The target is the UPF0102 protein ENJ01_10755 from a Gammaproteobacteria bacterium.

Target sequence: MEQDARGREAEDRALEFLRQQGMKLVARNFNSRYGEIDLIMQHREQGVIFVEVRYRHSHRWGSGAESVNGKKQAKLIRTALYFLQQNPRWQSMPARFDVIALGGGTQQIDWISDAFSVSAW

Starting minibinder sequence: MSEEIRDRLIDILVELALAVQGRDPEKTVEAAERFLEVADEPAGDDPEAREVYRQVEEALSEGSLNPALVQIAIRLFFLVVRELRKRQ

The predicted pose of the binder on its target:
Amino acid sequence: MEQDARGREAEDRALEFLRQQGMKLVARNFNSRYGEIDLIMQHREQGVIFVEVRYRHSHRWGSGAESVNGKKQAKLIRTALYFLQQNPRWQSMPARFDVIALGGGTQQIDWISDAFSVSAW
Amino acid sequence: MSEEIRDRLIDILVELALAVQGRDPEKTVEAAERFLEVADEPAGDDPEAREVYRQVEEALSEGSLNPALVQIAIRLFFLVVRELRKRQ
């Protein structure tokens, strides 16, 4: 319950921020048996953006100790491919993965665009 | 089953993408070859799928183990899934 409320609040803030960057919501909380994607956004010039939203506790990001990050990357890529094969509209557009980090006692939003890329989508 | 083939192709594409990202040529070749092996039958005689299939083969024969290979393989995946849906 407490985590769900904080997570939804973070997603709401991330969504509003991304809309201010000129993006439109395609899907929220996209779930499949392959995994979950928090936000799927579209930008007319940048294509389809798969977004992971995280609440940050000022913890270190992207370290080699994040073997879980490798597994999370695989799940995100798998889920994105599943979404795209179901949705031909976005199959010819560029695609990327972004991270939005929130929290840590400030209202700062860290936007890490193209945080990991199968570049050439 | 069409869903089984689709899921296998997705798994192989993830392996391919990560191998290219990690600059692992042996794993890249292994994944791309396995992808072609699984994609061959469902691609059938569709001209568009056959052309993209050939492009993956060409990239492998030239040793072009870069992100463009992943892009071409993903395009083949979309075409194969389209062809699999025609069978339903």

Every structure here is computed, and every verdict on binding comes from a predicted score for the interface, not from a measurement.

## Round 1: V14E and I74F

Q: What happens when the binder takes V14E in helix 1 and I74F in helix 4?

A: The modelled interface deteriorates sharply, and the starting design remains the baseline. Binder V14 rests against target A74, I77 and R78, and binder I74 against target L81 and W121. The variant cannot be placed reliably, so its contacts are unknown. Burying a charge in a largely nonpolar patch is a plausible cost, though the bulkier phenylalanine may also contribute.

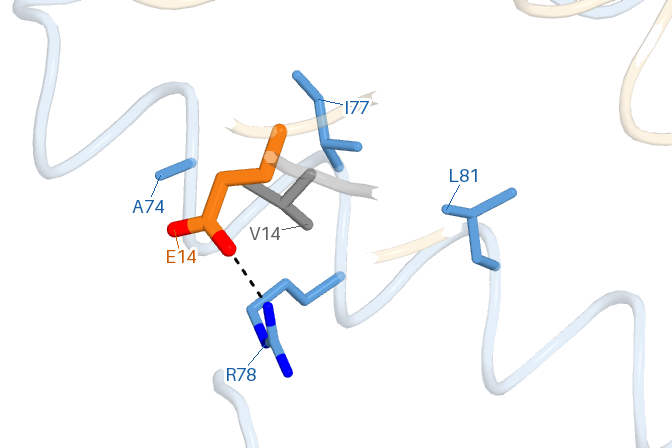
Binder V14E, with the old side chain in gray, the new one in orange, and target A74, I77, R78 and L81 in blue. These views use one predicted model apiece and draw its polar contacts as dashes; the text follows the consensus of the predictions, so the two can differ.

## Round 2: E3P and D7I

Q: How does the binder fare with E3P and D7I, which replace two acids early in helix 1?

A: It is far inferior by the score, and both substitutions are dropped. Binder E3 has no regular partner, but D7 forms a salt bridge with target R33 and a hydrogen bond with Y34. Isoleucine can make neither, and proline may disturb the helix. Both explanations are inferences, since the prediction settles on no trustworthy arrangement.

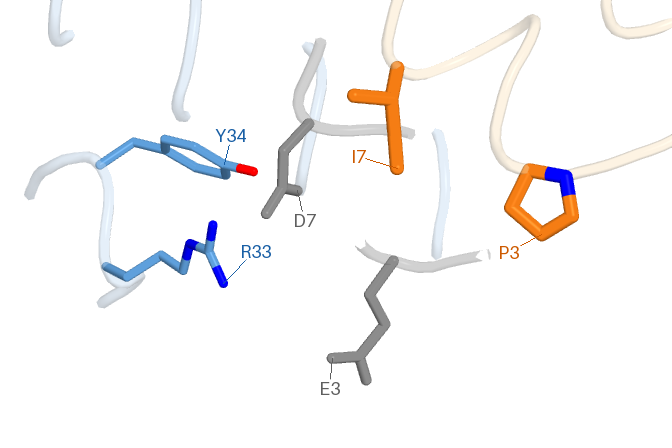
Binder D7I and E3P beside target R33 and Y34.

## Round 3: A17I and L18F

Q: What comes of A17I and L18F, which enlarge neighbouring side chains in binder helix 1?

A: The modelled interface improves, making this the baseline. Binder A17 reaches only target V118, whereas I17 also meets I77. Binder F18 keeps the leucine's contacts with target A74 and I77 and adds Q73. Elsewhere, binder I10 gains target Y34, and binder P67 gains target S119. Fuller coverage of nonpolar surface probably helps, though neither substitution can be credited alone.

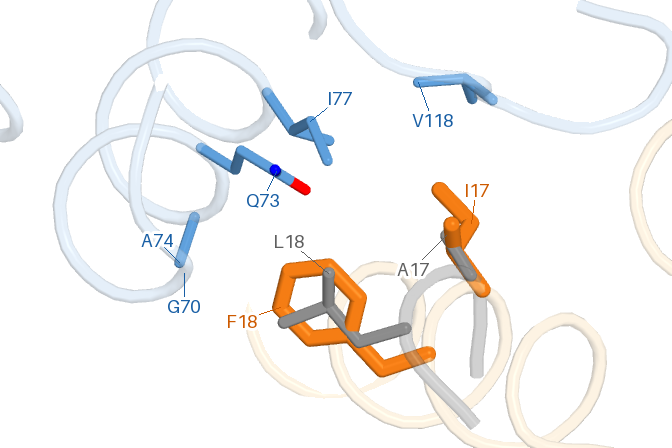
Binder L18F and A17I with target G70, Q73, A74, I77 and V118.

## Round 4: I10Y and F18M

Q: Suppose binder helix 1 gains a ring through I10Y and gives one up through F18M. What follows?

A: The design is much inferior by the score, so the baseline stands. Binder I10 sits among target Y34, R78, L81 and Y82, and Y10 keeps all but Y34. Binder M18 trades target A74 for G70. The binder shifts: its Q21 reaches target F116, but its R6 leaves target Y82 and Q85, and its D7 loses the salt bridge to target R33. Tyrosine may be too large for its site.

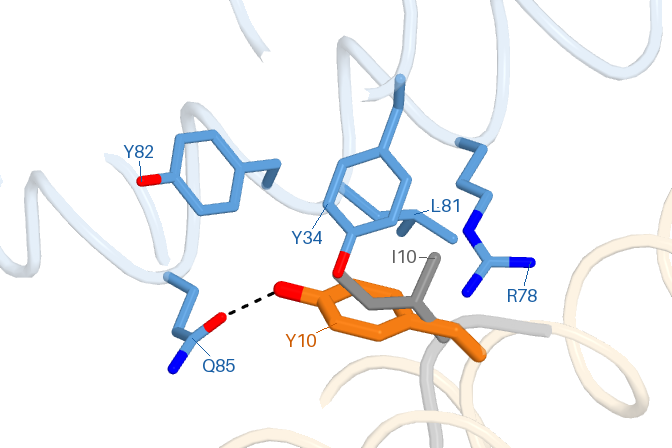
Binder I10Y among target Y34, R78, L81, Y82 and Q85.

## Round 5: R6K and L13G

Q: Where do R6K and L13G, both in binder helix 1, take the design?

A: The modelled interface deteriorates, and neither is kept. Binder R6 lies against target Y82 and Q85, while K6 retains only Q85. Binder G13 has no side chain to replace the leucine against target L81, and glycine tends to loosen helices. Binder P67 also loses target S119. These losses seem to outweigh a new salt bridge from binder E3 to target R33.

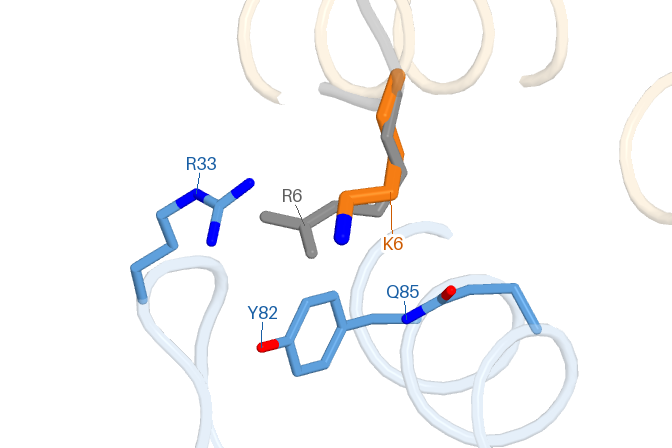
Binder R6K near target R33, Y82 and Q85.

## Round 6: R6I and F78M

Q: What about R6I in binder helix 1, together with F78M in helix 4?

A: This pair is inferior by the score and is set aside. Binder I6 gives up target Y82 and Q85 and only grazes R33 and Y34, perhaps because it lacks arginine's reach. Binder M78 meets target L84, Q85 and Q91 just as phenylalanine does. The visible loss is at position 6, although methionine could also fit less snugly.

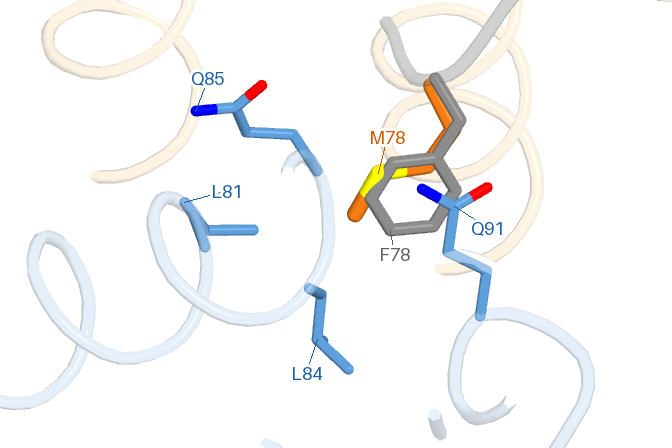
Binder F78M with target L81, L84, Q85 and Q91.

## Round 7: I10N and I74L

Q: Two binder isoleucines change, I10N in helix 1 and I74L in helix 4. With what result?

A: The modelled interface deteriorates greatly, leaving the baseline in place. Binder N10 makes a hydrogen bond to the backbone of target R78 but loses Y34 and Y82. Binder L74 keeps target W121 and loses L81. Binder R6 and D7 also shed contacts. A new hydrogen bond apparently cannot repay the nonpolar packing lost across both helices.

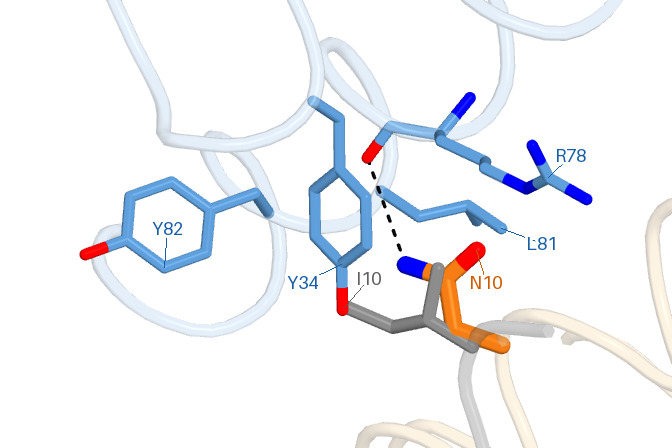
Binder I10N amid target Y34, R78, L81 and Y82.

## Round 8: L13K and F18M

Q: How does the design respond to L13K and F18M in binder helix 1?

A: By the score it is far inferior, and it is discarded. In the baseline, binder L13 covers target L81, and binder F18 covers target Q73, A74 and I77. The variant has no dependable placement to compare. Lysine's charge may suit a leucine partner poorly. F18M has now featured in two large setbacks, but never alone, so its share is uncertain.

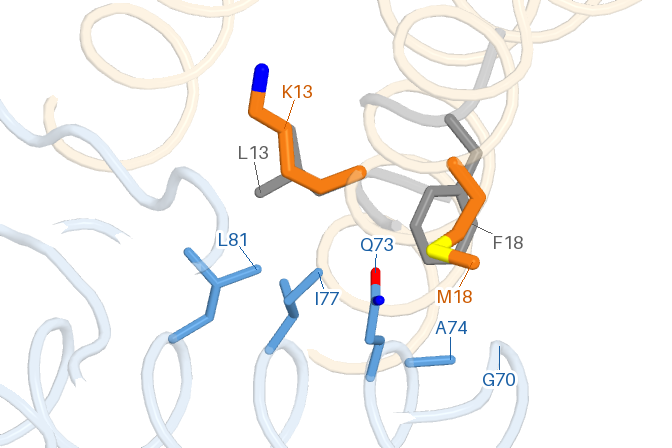
Binder F18M and L13K with target G70, Q73, A74, I77 and L81.

## Round 9: Q21R and N66D

Q: What is the effect of adding charges to the binder, with Q21R in helix 1 and N66D in a loop?

A: The design is superior by the score and becomes the baseline. Binder R21 preserves glutamine's hydrogen bond to the backbone of target S117 and adds one to Q73. Binder E3 also gains a salt bridge with target R33. Arginine's length and multiple donors plausibly help it span the target's helix and loop. Binder position 66 has no lasting contact before or after, though an indirect benefit remains possible.

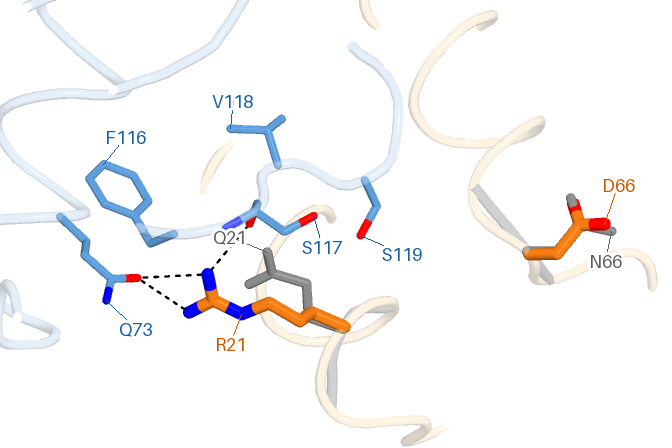
Binder Q21R and N66D with target Q73, F116, S117, V118 and S119.

## Round 10: R8A and P67G

Q: What if the binder is trimmed by R8A in helix 1 and P67G in helix 4?

A: The modelled interface is about the same, and the baseline is retained. Neither R8 nor A8 of the binder engages the target steadily. Binder P67 leans on target S119, whereas G67 merely brushes S119 and A120. The bridge from binder E3 to target R33 disappears too, suggesting that these contacts count for little.

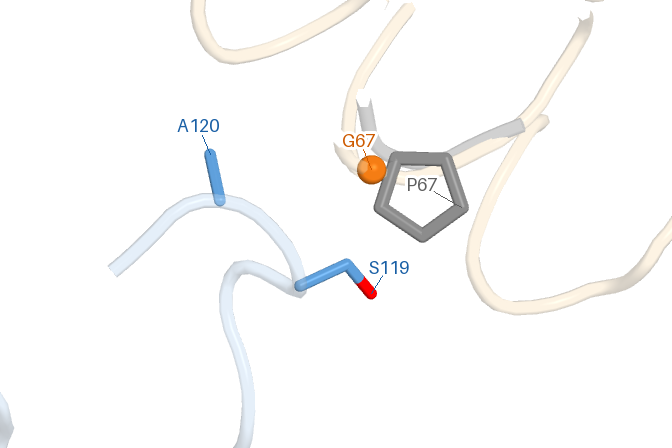
Binder P67G next to target S119 and A120.

## Round 11: L13F and F77M

Q: L13F adds a ring to binder helix 1, and F77M removes one from helix 4. How does that turn out?

A: The modelled interface deteriorates, so neither carries forward. Binder F13 still meets target L81. Binder F77 lies against target L81 and Q85, but M77 hardly reaches L81. Binder I10 also loses target Y82, and binder V14 loses target A74 and I77. The new ring may nudge helix 1 away while methionine leaves its own site underfilled.

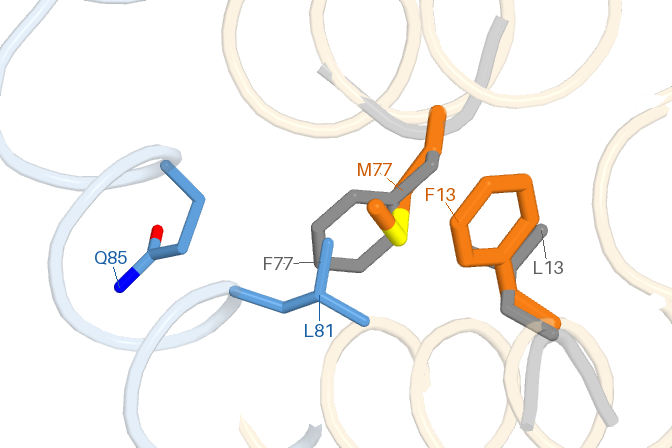
Binder F77M and L13F beside target L81 and Q85.

## Round 12: F18L and R21Q

Q: What happens when F18L and R21Q restore two starting residues in binder helix 1?

A: The result is inferior by the score, and the baseline keeps F18 and R21. Binder L18 only skims target Q73, A74 and I77, and binder Q21 lacks arginine's hydrogen bonds to target Q73 and S117. Binder E3 and F77 also lose target R33 and L81, respectively. The ring and the arginine may together steady this end of the helix.

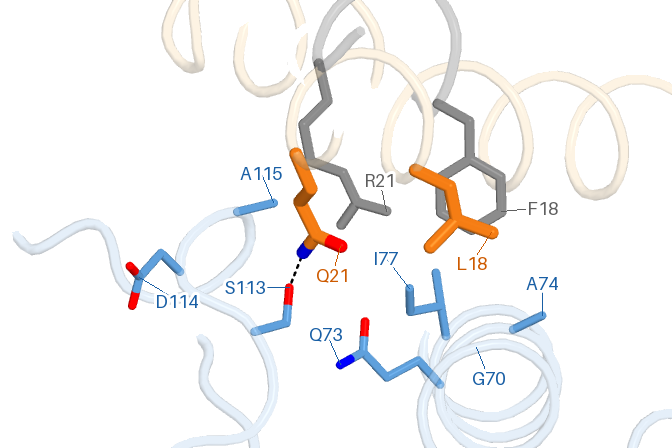
Binder F18L and R21Q with target residues including G70, Q73, A74 and I77.

## Round 13: F18Y and F78Y

Q: What do added hydroxyls do, through F18Y in binder helix 1 and F78Y in helix 4?

A: The design is roughly level by the score, and the baseline stays. Binder Y18 keeps target A74 and exchanges packing against Q73 and I77 for hydrogen bonds to the backbone of G70 and A74. Binder Y78 retains target L84, Q85 and Q91. Both sites seem to accept either ring, with polar gains perhaps offsetting lost packing at position 18.

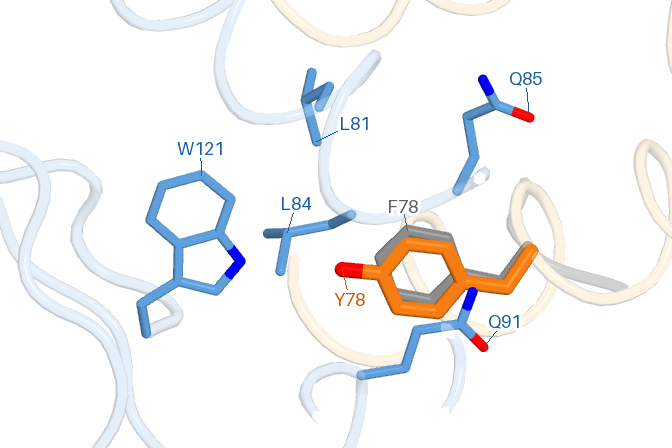
Binder F78Y among target L81, L84, Q85, Q91 and W121.

## Round 14: Q71K and V81I

Q: How do Q71K and V81I, both in binder helix 4, compare with the baseline?

A: They leave the modelled interface essentially unchanged and are not adopted. Binder K71, like the glutamine, makes only glancing contact with target A120, and binder I81 meets target Q85 as valine does. Binder R6 gains a hydrogen bond to target Y34 without evident benefit. The added charge and bulk seem to find no new partner.

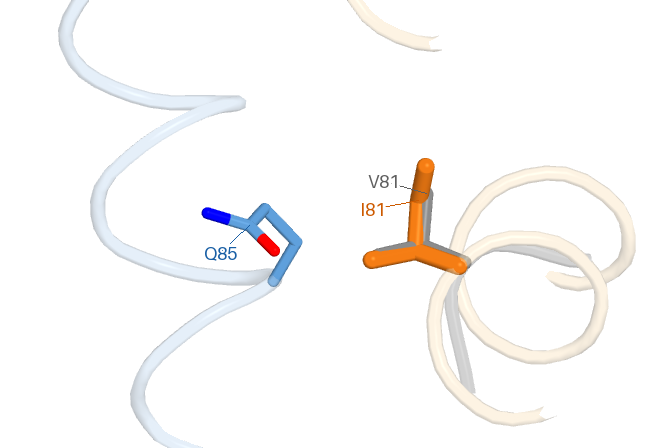
Binder V81I alongside target Q85.

## Round 15: V70Y and F77E

Q: What follows from V70Y and F77E in binder helix 4?

A: The modelled interface deteriorates, and the baseline holds. Binder V70 contacts target A120, while Y70 meets V118 instead. Binder E77 forms a hydrogen bond with target Q85 but abandons L81. Binder R6 and I10 both lose target Y82, and binder R21 loses its bond to target S117. As with F77M, poorer coverage of target L81 is a possible cause, though V70Y may share the blame.

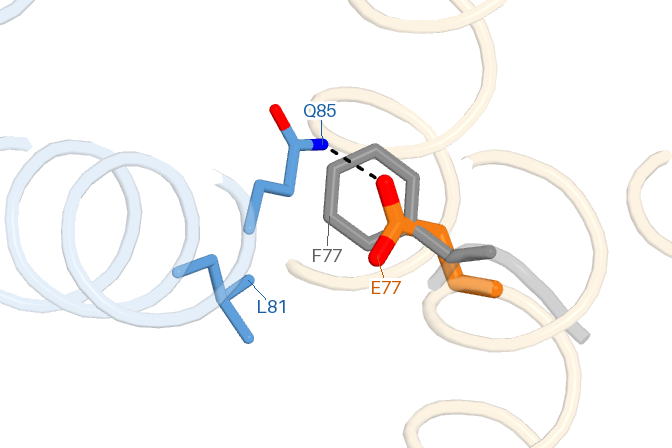
Binder F77E with target L81 and Q85.

## Round 16: E3D and D11R

Q: In binder helix 1, E3D shortens an acid and D11R reverses a charge. What is the outcome?

A: The two designs are about equal by the score, so the baseline is kept. Binder D3 scarcely reaches target R33, and binder R11 has no stable partner, so their predecessors' salt bridges to target R33 and R78 are gone. Binder R6 gains a hydrogen bond to target Y34. That may compensate, or the bridges may be worth little; the contacts do not settle it.

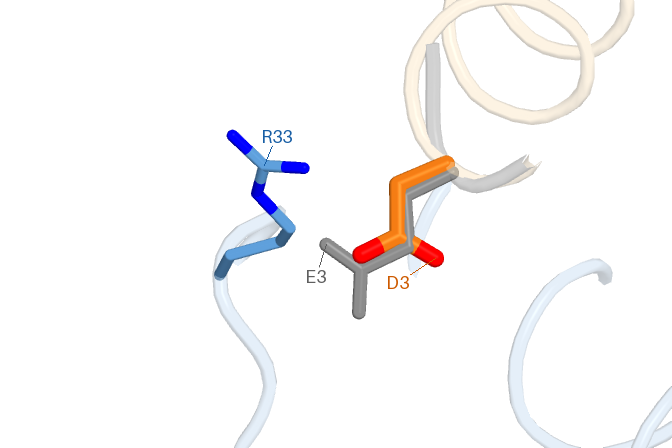
Binder E3D near target R33.

## What this target wants

The best design overall comes from round 9 and carries A17I, L18F, Q21R and N66D. It is superior to the start by the score, and its interface is predicted with confidence.

Final sequence: MSEEIRDRLIDILVELIFAVRGRDPEKTVEAAERFLEVADEPAGDDPEAREVYRQVEEALSEGSLDPALVQIAIRLFFLVVRELRKRQ

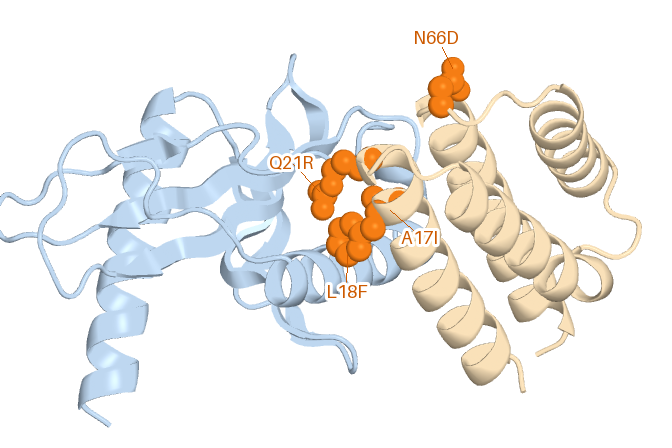
The whole final complex, with the target in pale blue, the binder in pale orange and side chains that differ from the start as orange spheres.

The predictions favor a nonpolar binder face over target A74, I77, L81 and Y82. Helix 1 supplies medium-sized aliphatic residues at I10, L13, V14 and I17, followed by an aromatic ring at 18. Helix 4 adds I74 and F77 against target L81, and phenylalanine or tyrosine at 78 beside target L84.

Around that core, they favor long polar side chains at binder R6, against target Y82 and Q85, and binder R21, linking target Q73 and S117. Binder D7 offers an acid to target R33 and Y34. Binder R85 hydrogen-bonds to target Q85, though it is never varied. Binder positions 3, 8, 11, 67, 71 and 81 each tolerate some change.

Predicted binding suffers in designs with a charge at binder 13, 14 or 77, a large ring at 10 or 13, or less nonpolar bulk at 10, 13 or 77. Because the substitutions all come in pairs, these individual preferences remain inferences. Taken together, the predictions favor keeping the nonpolar core closely fitted and adding polar contacts at its rim.